Mutating a minibinder against UPF0102 protein SAMN05421771_0962

The target was UPF0102 protein SAMN05421771_0962: MIPWPVQEWGIRRLDALAARFGRPTGLPAHLETGLRGEREAFFYLRRVGDTVVARRWTSAKVRGDVDLIAWSGQTLCFVEVKARTARDPFTAESAVDRSKREQLRRLVNVYLKAFEEPARDRIEVRFDVLSVYLLPGGPEFERLEGAFGWYERSNRS

The starting design was an 88-residue minibinder: MKKMTMKEVFERIKQELGISDEEIKEGMKKGKKALKKYISKFGSYPYSSESAIDLDLMTFAILYLAKKNPSLARELRDILFEYLNSNQ

The two are predicted to dock like this:
Amino acid sequence: MIPWPVQEWGIRRLDALAARFGRPTGLPAHLETGLRGEREAFFYLRRVGDTVVARRWTSAKVRGDVDLIAWSGQTLCFVEVKARTARDPFTAESAVDRSKREQLRRLVNVYLKAFEEPARDRIEVRFDVLSVYLLPGGPEFERLEGAFGWYERSNRS
Amino acid sequence: MKKMTMKEVFERIKQELGISDEEIKEGMKKGKKALKKYISKFGSYPYSSESAIDLDLMTFAILYLAKKNPSLARELRDILFEYLNSNQ
């Protein structure tokens, strides 16, 4: 077990202090929820044994960002984080729309250029969706590994 | 990914938040006490690297500083998270 529970606990304590006594941010509530979800996702990935190598990764060559990039063993995972304050009875929120999937594939191609051949060709890449439910009893997580691939499927979806 | 050092954390806290060297020193002192108490309560703690210990120490120290400066808790959290993220 990684000895990180102090760090998670500390961040949650600081979140509570900030919510109660912090200076106003000017951010809408849903953006604050998203930021908190990303912090929780970071700790979740570390807890399950992933090595997070980038957060909110961007490139000048392609619009958008990747929420988290992590090694899960020898698989390089590009993780989209979806944060909610309640469980949605419909599971459609784990889906990543076509426009976002295309954007993520372009971003990942740029990221992979940092690796030299032939290692670049050997890297197993996976696109994951990590749903973070920020519930009163504590965060809950749902990881959809390989939510989509490099190619679109022929089925209408 | 560039690792953020403890020295860089202290400089950001001073420059961005105006917290004095003396208060940071007190935060570190209190953080060491909290870490020692945590370790003694749970028995074994991996001391395989100073950076692992430093992460918990910094967490306790920053929490102390936020309790003393509660209006700055968000900014202190963000600096701490950057430090933790870079040093995993």

Every structure and binding effect described here was computed, and none was measured.

The site ran along the target's N-terminal helix, the loop after it, and a neighboring patch around F42 and F43. From the binder's third helix, T59 and F60 met target V6, while L63 lay against target W9, R13 and L14. The fourth helix brought R77, L80, F81 and L84 around target I11. Each variant was made from the best design so far, which I will call the working design.

With D56I/F81E, the binder's predicted hold on the target loosened greatly. In the third helix, isoleucine could not keep the hydrogen bond from D56 to target Q7. The F81 ring had rested among target I11, R39, F42, F43 and R55, whereas glutamate kept only I11 and a salt bridge to R55. That charge pair probably could not repay the combined losses.

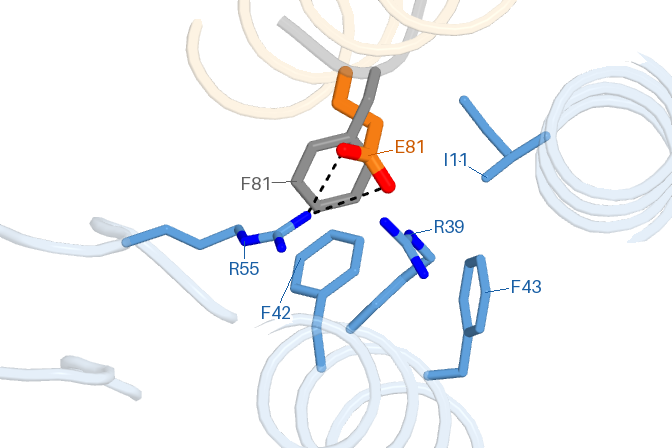
F81E is shown by target I11, R39, F42, F43 and R55, with the old side chain gray, the new one orange and target residues blue. Only one of the repeated predictions is pictured each time, with dashes for its possible hydrogen bonds; the description keeps to bonds found in a majority of the models.

With A73F/R77D, the binder appeared in the prediction to bind far less tightly. In the fourth helix, A73 had fitted against target L17 and A18, and R77 had lain along target I11, L14 and R39 while forming a salt bridge with D15. No reliable pose emerged, so crowding by the ring and repulsion between aspartates are only inferences.

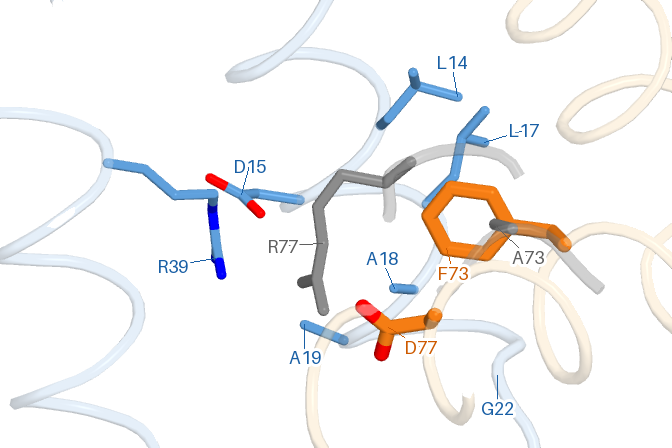
A73F/R77D is overlaid on the earlier pose, near target L14, D15, L17, A18 and R39.

Applied to the working design, M1E/R77D strongly disfavored predicted binding. The binder's M1 had touched target V53, but the new complex could not be placed with confidence. The recurrence of R77D cast suspicion on an acid facing target D15, although that mutation was never tested alone.

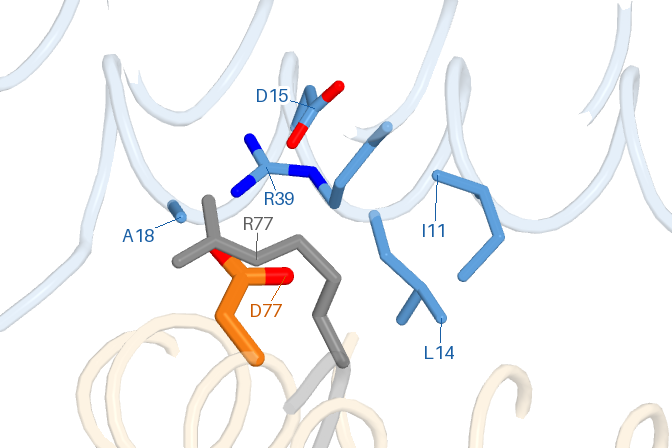
R77D is overlaid on the earlier pose, near target I11, L14, D15 and R39.

With F60P/L63I/R77A, the modelled hold became much looser. Binder position 60 let go of target V6 and W9, I63 no longer reached target R13, and A77 retained only target L14. A salt bridge appeared between binder D78 and target R39, but the one to target D15 was gone. Proline may also have disturbed the third helix.

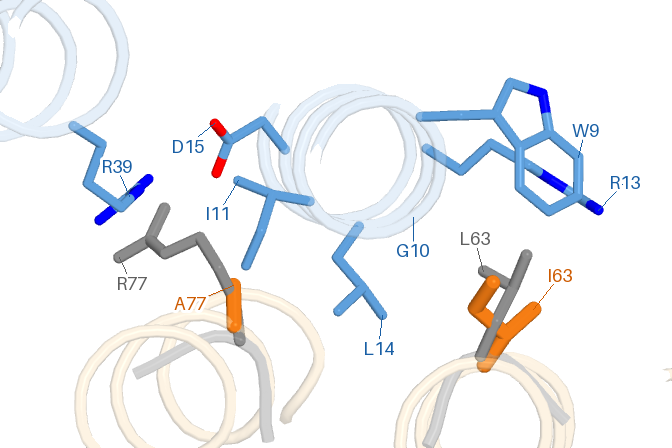
R77A and L63I are shown with target W9, I11, R13, L14, D15 and R39.

With T59R/L80G/F81L, the binder was predicted to bind far less tightly. T59 had met target V6, L80 had met target I11, and F81 had covered the patch around target F42. The new pose was too uncertain to read, though glycine and leucine plausibly thinned the fourth helix's hydrophobic face.

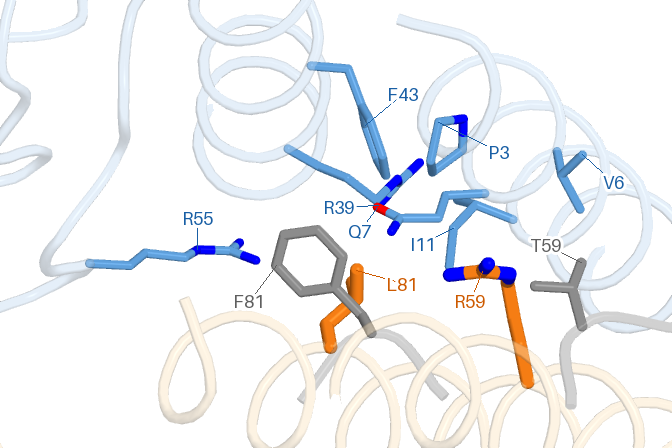
F81L and T59R are shown with target V6, Q7, I11, F43 and R55.

Applied to the working design, still the starting sequence, S71M/R74Y disfavored computed binding. In the binder's loop, M71 kept the backbone hydrogen bond with target R23 and added packing against it. Y74 lay against target A18 and T25 but lacked the arginine's hydrogen bond to the R23 backbone. Either that loss or the new hydrophobic bulk could have contributed.

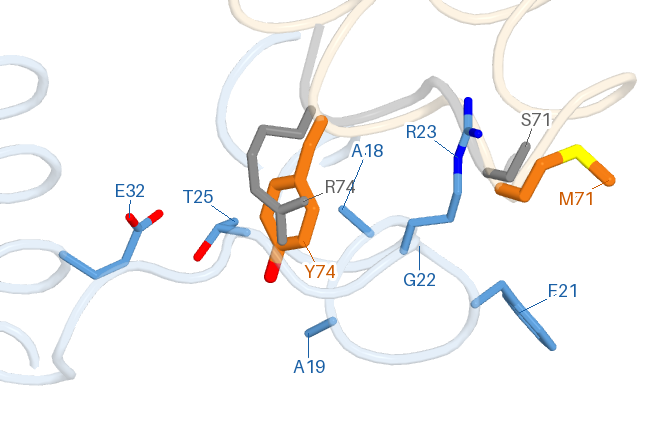
R74Y and S71M are shown with target A18, R23 and T25.

With P46Q/L84I, the predicted hold tightened. Binder loop position 46 made no lasting target contact before or after. In the fourth helix, I84 kept leucine's contacts with target Q7, I11 and F43 and also reached F42, which binder N85 released. Isoleucine's shape may have suited this aromatic patch better, though an effect of the loop could not be excluded. This became the working design.

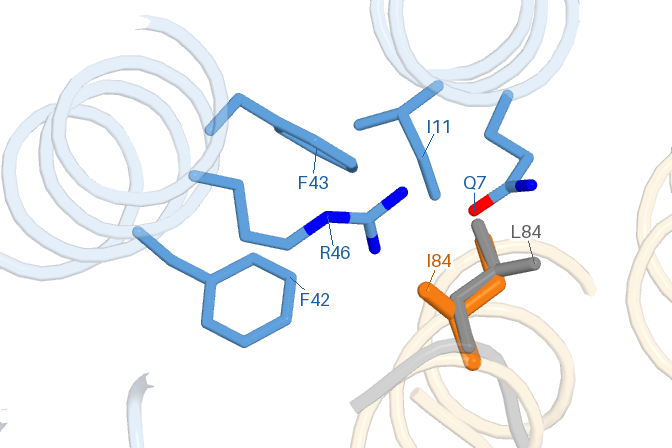
L84I is shown with target Q7, I11, F42 and F43.

With L55A/L72Y, the binder appeared to bind about as tightly in the model. Alanine in the third helix still touched target Q7, and tyrosine in the loop leaned on target R23, which leucine had only grazed. The pair was not kept.

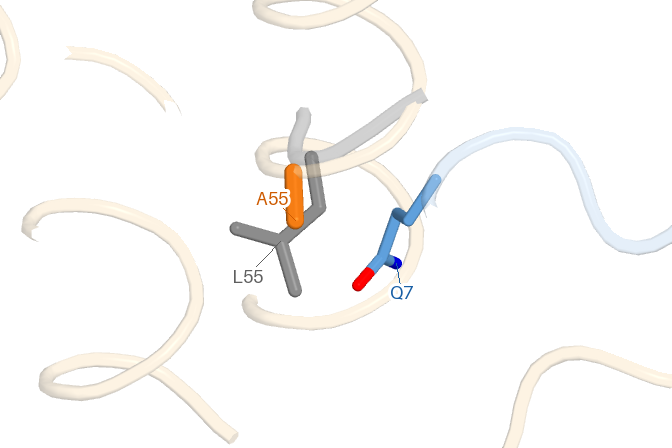
L55A is shown beside target Q7.

Applied to the working design, L55A/Y64S/E82D was predicted to be about neutral. A55 again met target Q7, and binder position 64 stayed off the interface. D82, in the fourth helix, gained a salt bridge to target R55, and binder K41 and F42 picked up target M1 and I2. These additions brought no clear benefit, and the working design stood.

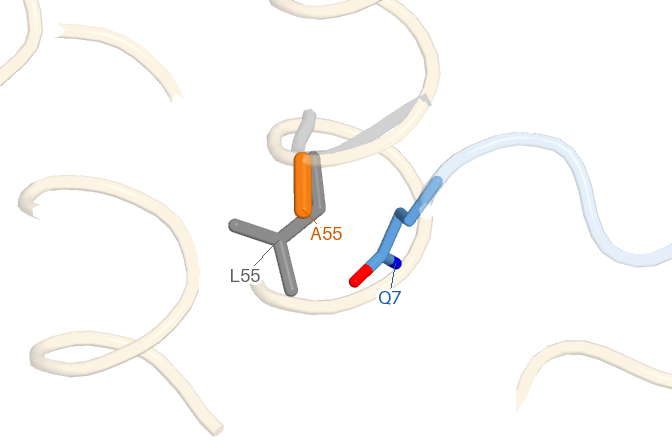
L55A is shown against target Q7.

With K67L/S71E, the computed hold was essentially unchanged. L67, in the third helix, settled against target L17, which lysine had scarcely reached, while E71 lost the backbone hydrogen bond with target R23. A gain and a loss may have cancelled, and neither mutation went forward.

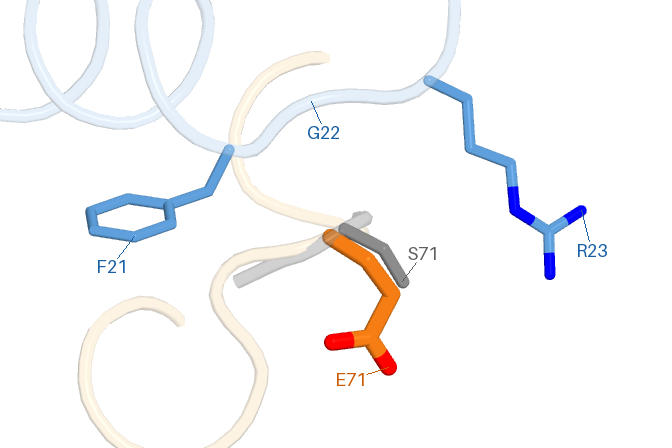
S71E is shown with target F21, G22 and R23.

With F60I/L72Y/N85G, the binder was predicted to bind more tightly. I60 kept target V6 but gave up W9, and neighboring binder T59 gained target Q7. Y72 again rested on target R23, while G85, like the asparagine before it, only brushed target F42 and R55. Tyrosine offers a broad face to arginine, but it had also appeared in a neutral variant, so the contacts did not single out a cause. All three mutations entered the working design.

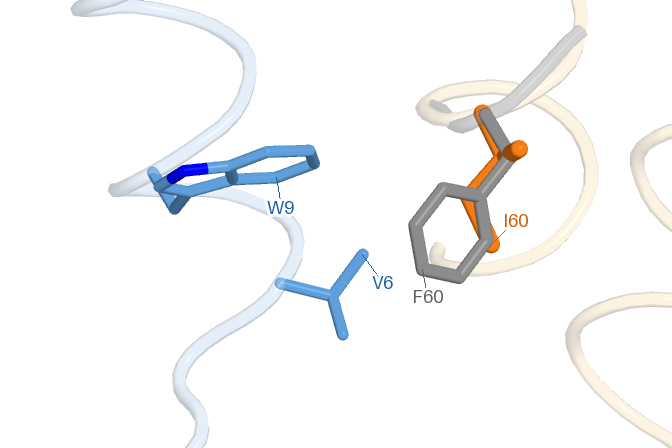
F60I is shown with target V6 and W9.

Applied to this new working design, F42Y/E82D made little difference to modelled binding and was set aside. Binder position 42, in the second helix, had no stable target contact with either ring. D82 turned a glancing contact with target R55 into a salt bridge.

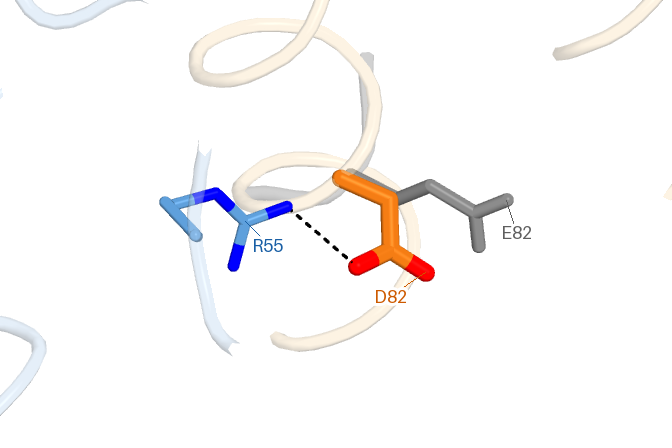
E82D is shown beside target R55.

With S48P/E82D, the expected hold stayed about the same, and the working design was retained. Binder loop position 48 remained out of steady contact, and D82 paired with target R55 once more. Perhaps the cost of taking those charges away from water offset their attraction.

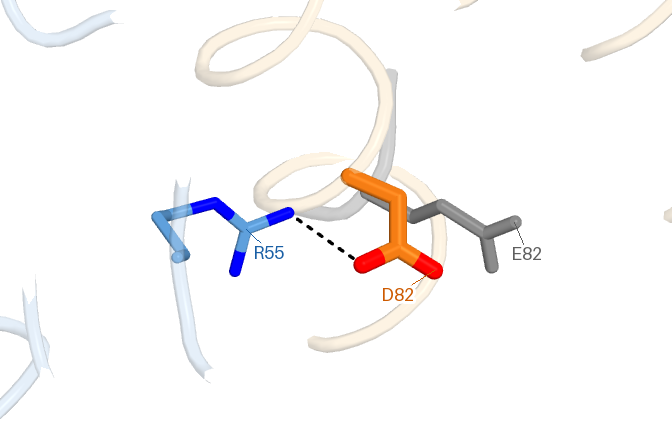
E82D is shown facing target R55.

With T59M/I84V, the binder appeared in the calculation to bind much less tightly. The shorter V84 kept target Q7 and F43 but lost I11 and F42. M59 stayed on target V6 and traded Q7 for W9 and G10, while binder D56 lost its hydrogen bond to Q7. Too little bulk at 84, too much at 59, or both could have been responsible.

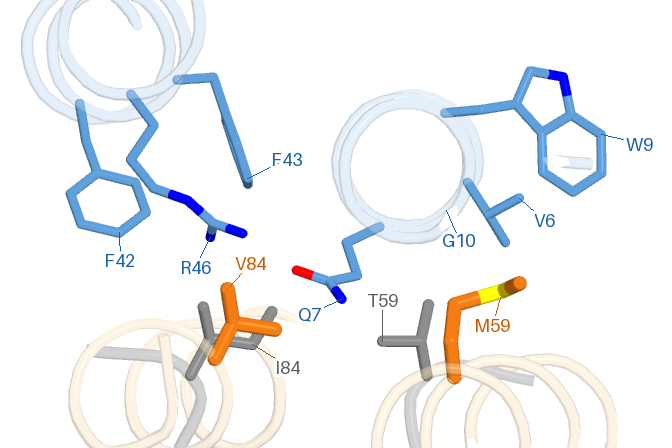
I84V and T59M are shown with target V6, Q7, W9, G10, F42 and F43.

Applied to the working design, L65I/Y72S/R74G was roughly neutral for predicted binding and was not adopted. Binder position 65 stayed away from the target. G74 gave up target T25 and the hydrogen bond to the R23 backbone, and S72 lost tyrosine's packing, but binder S71 and S72 made new hydrogen bonds to target R23. These may have compensated; in this setting, R74 was dispensable.

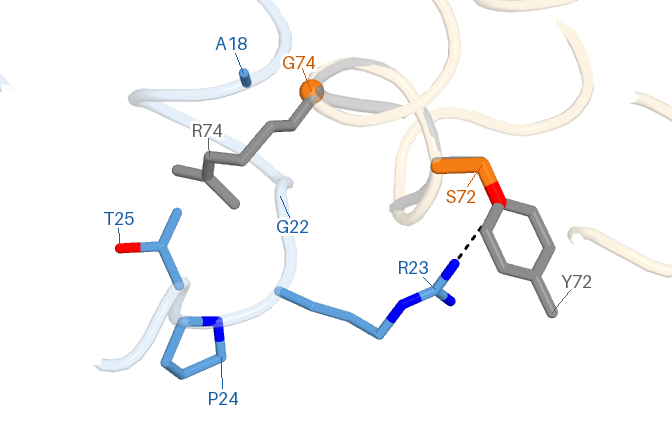
R74G and Y72S are shown with target A18, R23 and T25.

The best design overall therefore carried P46Q/F60I/L72Y/L84I/N85G. It was predicted to bind far better than the start, through a confidently modelled interface in which binder Q46 now touched target I2.

Its sequence was: MKKMTMKEVFERIKQELGISDEEIKEGMKKGKKALKKYISKFGSYQYSSESAIDLDLMTIAILYLAKKNPSYARELRDILFEYIGSNQ

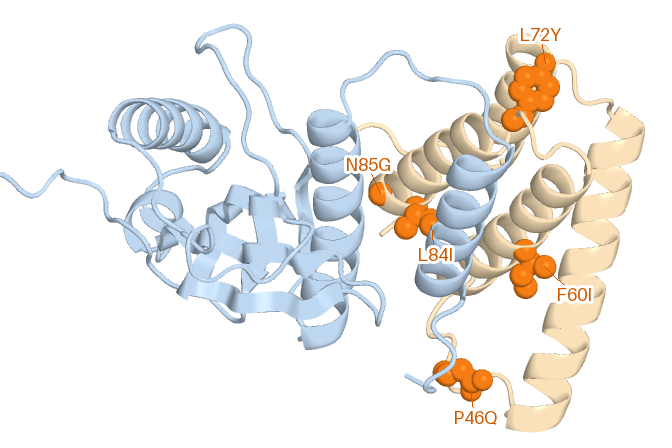
The final complex is shown with the target pale blue, the binder pale orange and side chains that differ from the start as orange spheres.

So what did this target want from a binder? The predictions favored a hydrophobic fourth-helix face over target I11, F42 and F43, with leucine at binder position 80, phenylalanine at 81 and isoleucine at 84. They favored arginine at 77, able both to pack and to pair with target D15, alongside a small residue at 73. On the third helix, the preferred combination was D56 hydrogen-bonding to target Q7, compact T59 and aliphatic I60 on target V6, and L63 on target W9 and L14. Around target R23, either aromatic packing or serine hydrogen bonds served.

The predictions went against variants with an acid at binder position 77 or 81, proline at 60, long side chains at 59, or smaller ones at 80, 81 or 84, though each of these came with other mutations. An added salt bridge to target R55 brought no clear predicted gain.